# Shaping a nanobody against Asgard elongation factor 1-beta

Our target is elongation factor 1-beta from the Asgard group: MGEVLLVYEIRPETPEVTPKRLEELVRSKLPENVQMQDNPEEKPLFFGLVGIIGQFIIPEEDGAQDNLEDILNSIEEVSSIQMTFVTRL

Our starting binder is a nanobody of 118 residues: EVQLVESGGGLVQPGRSLTLSCAASGFISSKDIMGWYRQAPGKQRELVAAISSRYTGYADSVKGRFTISRDNAKNSIYLQMNSLRPEDTALYYCAAGVIRKYYRNEYWGQGTQVTVSS

Predicted complex (target, then binder):
């Protein structure tokens, strides 16, 4: 059973949500079978928003990517996500 | 496609008020951020005020004098500028930041001039 690396740009709703807070919120929602890499890169946006580049390792299973995206989009402080990279490990 | 059209600029005396309006055509979600930037001659463009469904923020130089508001039904934002000073003289731009799963765009209006002078 393989694993998949997924990379998302995760964008906050307001400038008051710091990159560290955004990371904390994401980690608090992840199931145990999803690993998020440490120290996600910060991504400056517009209007003073700063997103993060989250790197996630998930099982290569049907629906695992959709479930991760549902979790990320469920976070109130997250305005949107964009997958920027995906590869099998 | 989003287009932003500003109006309401003009020449006013110090201490007076103006209201800027910005109408957006095209889809902007209430979660998207909109706001006002300004640029005086020879200076860098600076953020004045921003608004989204959960956020309202101001540059320190305008706090207490300017108020941003949003009318989602009209797809418009407004900037109420009170107690205007000569240093508020600038070209004021409406801007919107739209981020979706597969793209992100900044949209900018053409600007409306505000001149505060005796």

Let us begin with the site. The target offered a hydrophobic stretch at F46, F47 and L49, a loop running from E13 to E16, and a polar surface that included R11, E69, N73, E76 and S80. Every complex here was modelled, and every binding outcome is a prediction from those models, not a measurement. Numbering is sequential along each chain and follows no antibody scheme.

At the start, binder residues I33, Y37, L47, A50 and A95 surrounded target F47, while binder I33, I99 and E106 met target F46. In CDR2, R54 and Y55 engaged the target loop, and in CDR3, K101 and R104 formed salt bridges with target E69 and E9, respectively. Each trial made a substitution in the running best and was judged against it.

## 1. Y55R

We start in CDR2 with Y55R, which ranked worse than the starting design. The tyrosine had rested against target T14, P15 and E16, and with arginine the binder could not be placed reliably. Perhaps a flexible, charged chain was a poor replacement for a flat ring beside proline. Y55 stayed.

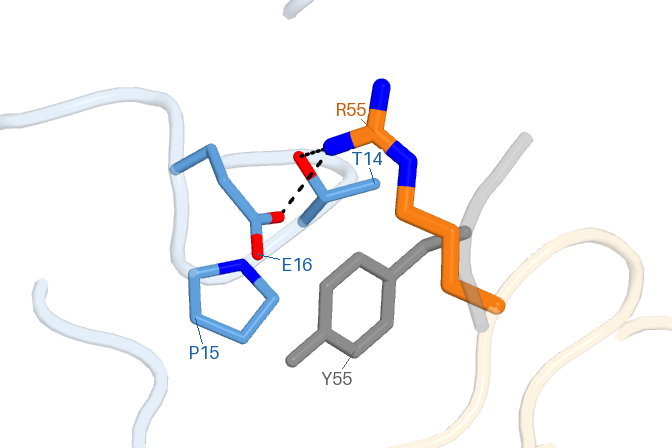
Y55R beside target T14, P15 and E16, with the old side chain in gray, the new one in orange and target residues in blue. Here and below, any dashes link polar atoms that lie close in one sampled model; the text follows the consensus of the predictions, so the two can differ.

## 2. I99T

I99T, in CDR3, left the ranking about level. Isoleucine had touched target R11 and F46, whereas threonine kept R11, released F46 and hydrogen-bonded to S80. Elsewhere, binder Y37, A95 and W108 met target F46 as I33 left it, and binder K101 lost its salt bridge to E69. The gains and losses may have cancelled, and the starting design remained the running best.

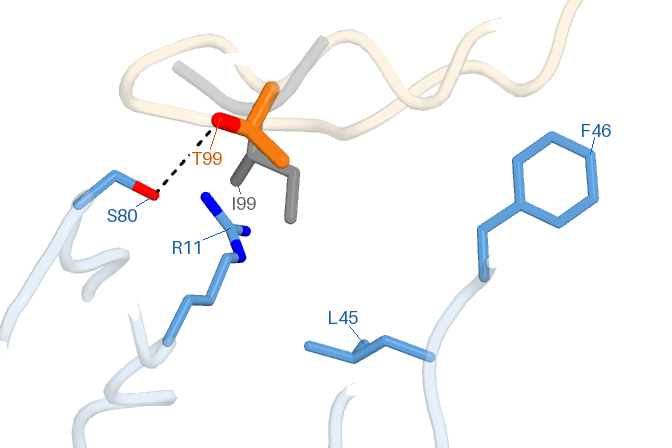
I99T with target R11, L45, F46 and S80.

## 3. Y55Q

With Y55Q, predicted affinity fell. The model gave no dependable binding arrangement, so we cannot say what glutamine touched. A charged and a neutral polar replacement had now both fared worse, suggesting that the target's T14 to E16 stretch favored tyrosine's broad aromatic face. The substitution was dropped.

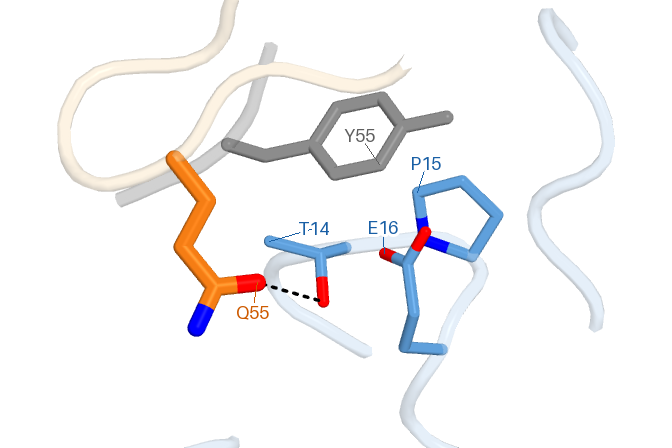
Y55Q next to target T14, P15 and E16.

## 4. N105F

N105F, in CDR3, was expected to hurt binding. Asparagine had only grazed target F46. You might imagine a new ring pairing with that phenylalanine, but the variant's position on the target was too uncertain to show any such pairing or to explain the decline. N105 was retained.

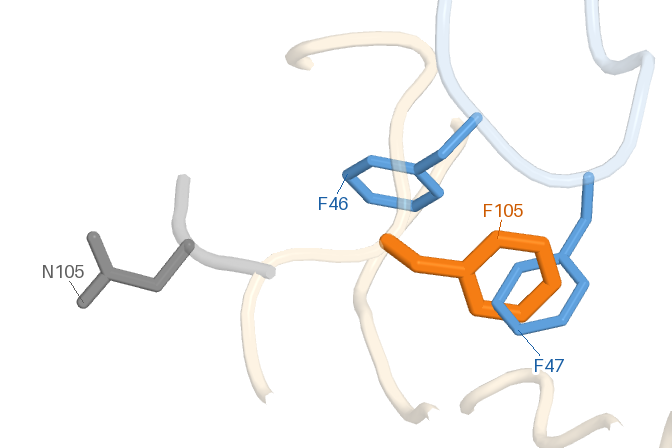
N105F, laid onto the earlier design's pose, near target F46 and F47.

## 5. V98W

Next came V98W in CDR3, and predicted affinity held about steady. Despite its bulk, tryptophan made only the glancing contact with target F46 that valine had made. Binder I33 traded target F46 for L49, and binder R54 lost its hold on E76. The extra hydrophobic surface apparently found little to cover, and it was not carried forward.

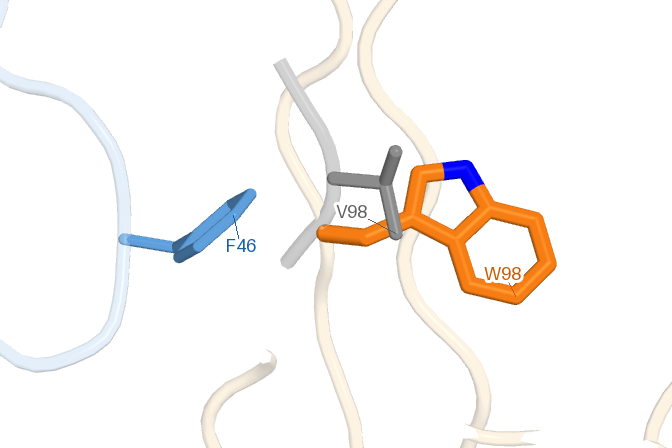
V98W alongside target F46.

## 6. G35D

G35D, in CDR1, ranked worse. Glycine had sat at the edge of target F47, and the aspartate variant yielded no trustworthy complex. One plausible reading is that a carboxylate crowded the space around that ring while bringing charge into nonpolar surroundings. The running best did not change.

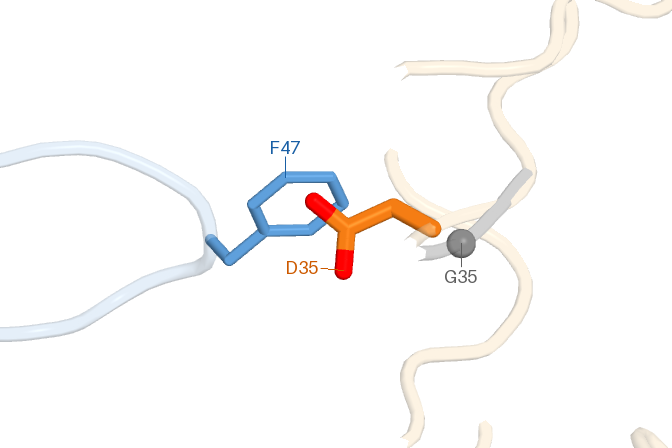
G35D, overlaid on the earlier design's pose, with target F47.

## 7. I99S

Back at position 99, I99S ranked better. Serine kept the contact with target R11 and gave up the one with F46, so no added contact accounts for the gain. Recall that threonine also released F46, without benefit. Isoleucine and threonine both branch close to the backbone, and the smaller, unbranched serine may have let CDR3 settle more comfortably. This variant became the running best.

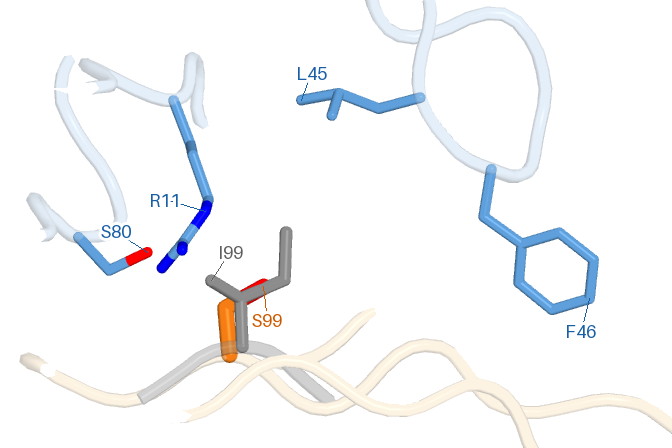
I99S with target R11, L45, F46 and S80.

## 8. I33L

With I33L, in CDR1, predicted affinity rose sharply. In the running best, isoleucine had leaned on target F47, while leucine reached both F47 and L49. Notice that these side chains have the same atoms and differ in where they branch. Moving the branch outward probably gave a closer fit to the hydrophobic patch without adding volume. I33L was carried forward with I99S.

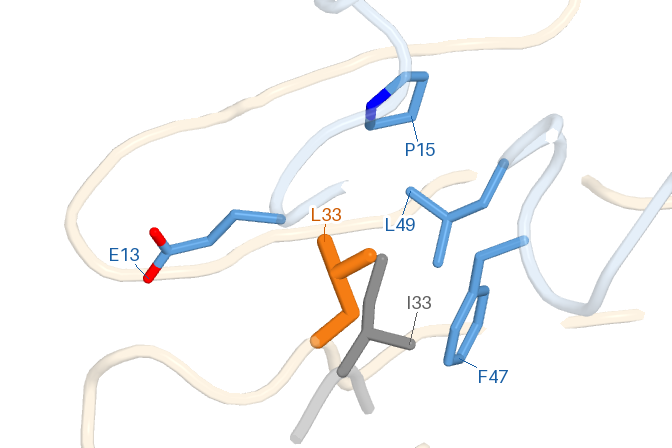
I33L among target E13, P15, F47 and L49.

## 9. A96M

A96M, in CDR3, lowered predicted affinity. Alanine had made only marginal contact with target F46 and F47, and the longer methionine did no more. The contacts do not explain the loss, although the added bulk may have disturbed the base of the binder's loop. Alanine stayed.

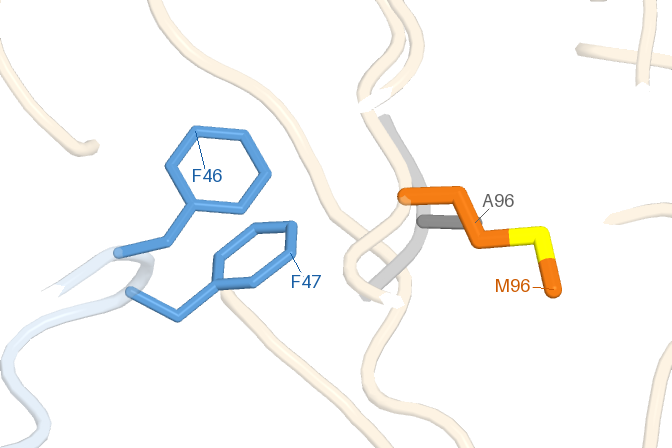
A96M near target F46 and F47.

## 10. G97E

One residue along, G97E ranked far worse. Glycine had scarcely reached target F46 and F47. Glutamate lay against both and formed a salt bridge with target R11, while binder R104 was no longer close to the like charge of target K43. All of that sounds attractive, but a carboxylate pressed against aromatic rings must shed water, and that cost may have outweighed the new pairing. The substitution was set aside.

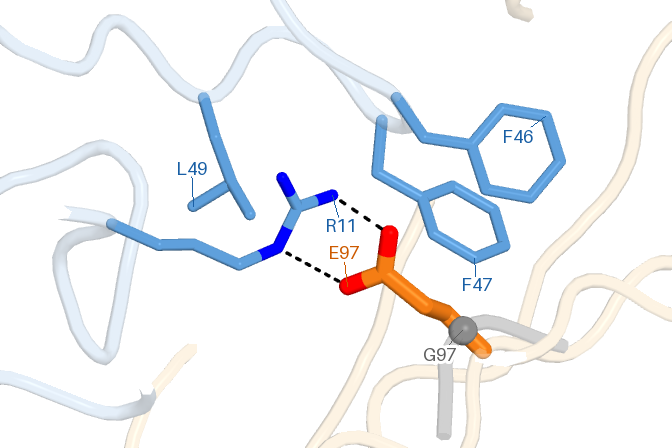
G97E with target R11, F46, F47 and L49.

## 11. R104A

R104A, also in CDR3, was expected to help. Arginine had formed a salt bridge with target E9, but it also held a positive charge near target R11 and K43. Alanine preserved the close contact with R11 and removed both the attraction and the repulsion. Relief from the like charges seems to have mattered more than the lost bridge. R104A joined the running best.

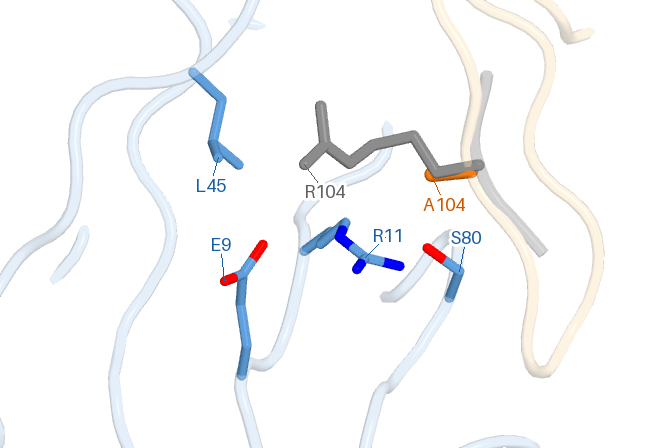
R104A beside target E9, R11, L45 and S80.

## 12. G97L

Returning to position 97, G97L raised predicted affinity. Leucine nestled against target F46 and F47, which glycine had only skimmed. Glutamate had reached the same rings, so the contrast suggests that this space rewarded a nonpolar occupant, though the two trials also differed at binder position 104. G97L was kept.

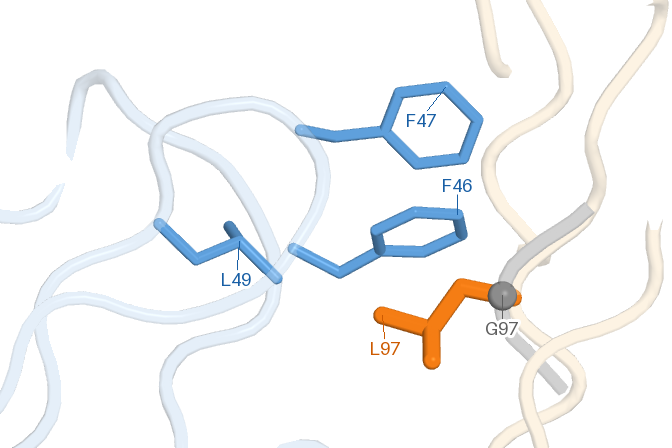
G97L with target F46, F47 and L49.

## 13. R54S

R54S, in CDR2, made little difference to the ranking. Arginine's salt bridge to target E76 disappeared, and serine merely brushed T14 and E16. Meanwhile, binder K31 gained a salt bridge with target E13, which may have compensated. The running best kept R54.

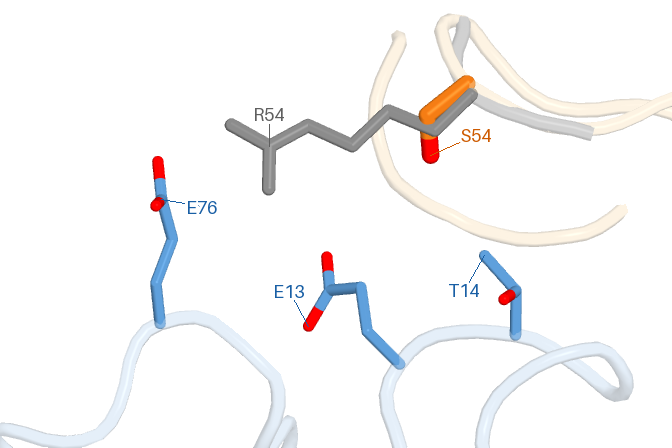
R54S near target E13, T14 and E76.

## 14. R100A

Predicted affinity was essentially unchanged by R100A in CDR3. In the running best, arginine lay at the fringe of target S79 and S80, and so did alanine. The long, charged side chain therefore seemed to contribute little to the interface. With nothing gained, the substitution was not adopted.

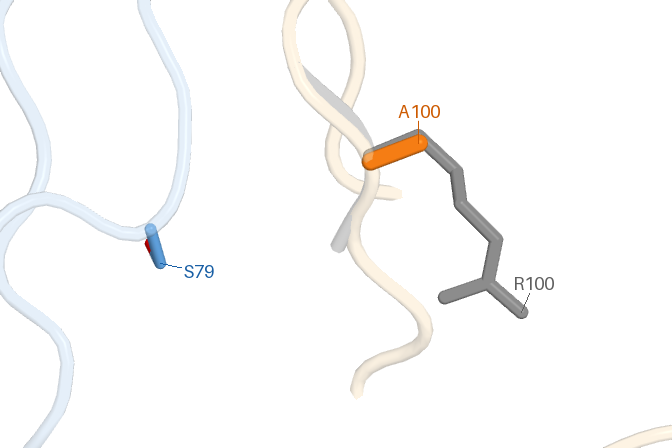
R100A alongside target S79.

## 15. M34V

M34V, in CDR1, ranked about the same as the running best. Neither methionine nor valine made more than slight contact with target F47. Neighboring side chains often point in opposite directions, which may be why this position responded so differently from position 33. M34 remained.

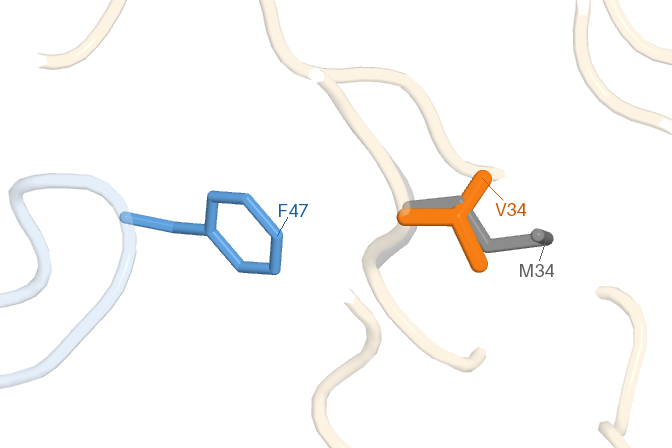
M34V with target F47.

## 16. L33W

With L33W, predicted affinity fell steeply. Tryptophan kept leucine's contacts with target F47 and L49 and added P15. New hydrogen bonds also linked binder S99 to target S80 and binder E106 to the backbone of target F46. However, binder Y37 and L97 both lost their packing against F46. The large ring may have wedged the hydrophobic cluster out of its close fit. Leucine stayed.

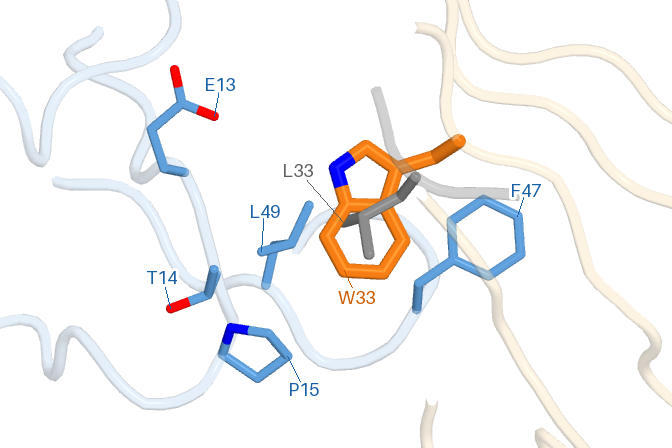
L33W among target E13, T14, P15, F47 and L49.

## 17. E106I

E106I, in CDR3, was expected neither to help nor to hurt. Glutamate had rested on target F46, and isoleucine covered both F46 and F47. Yet binder Y37, A95 and L97 all came away from F46, so the substitution appears to have redistributed the packing without improving it. It was not carried forward.

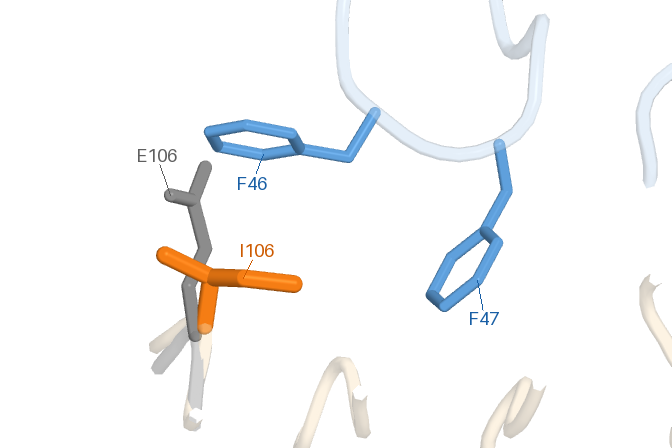
E106I beside target F46 and F47.

## The overall best design

The best design carried I33L/G97L/I99S/R104A. It ranked far better than the start, and its interface was modelled with confidence.

Here is its sequence: EVQLVESGGGLVQPGRSLTLSCAASGFISSKDLMGWYRQAPGKQRELVAAISSRYTGYADSVKGRFTISRDNAKNSIYLQMNSLRPEDTALYYCAALVSRKYYANEYWGQGTQVTVSS

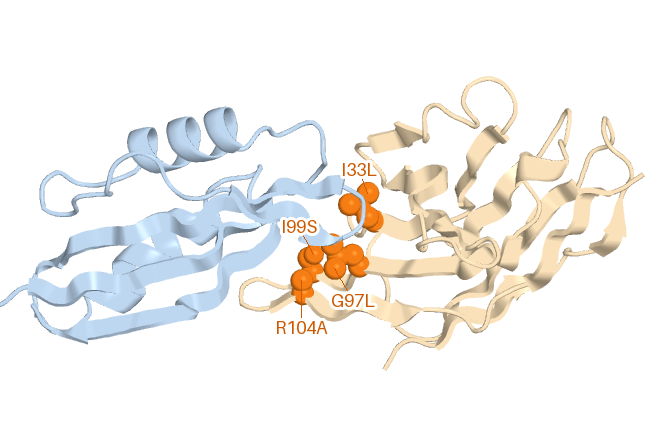
The whole final complex, with the target in pale blue, the binder in pale orange and the I33L/G97L/I99S/R104A side chains as orange spheres.

## What this target wants from a binder

So what should we take away? Above all, the predictions favored a close, largely nonpolar enclosure for target F46 and F47. Binder Y37, A95 and L97 contacted both rings, with Y37 also hydrogen-bonding to the F47 backbone. Binder L33, L47 and A50 completed the F47 side, and E106 and W108 the F46 side. Leucine was the preferred side chain among those tried at position 33, where it also reached target L49, and at position 97.

Around that center, the predictions favored tyrosine at binder position 55 against the target's P15 loop, and small, uncharged side chains near target R11: serine at 99 and alanine at 104. In the final model, binder K101 paired its backbone with target I81, and binder Y102 hydrogen-bonded to target N73, though neither position was varied. Binder positions 34, 54, 98, 100 and 106 each tolerated the substitution tried there.

The predictions argued against acidic residues at binder positions 35 and 97, against a positive charge at 104, and against replacing the ring at 55 with a flexible polar chain. They also disfavored the bulk of tryptophan at 33, methionine at 96 and phenylalanine at 105. An added contact or salt bridge was a poor guide on its own, and predicted affinity rose where a side chain's size, shape and charge appeared to suit its whole neighborhood.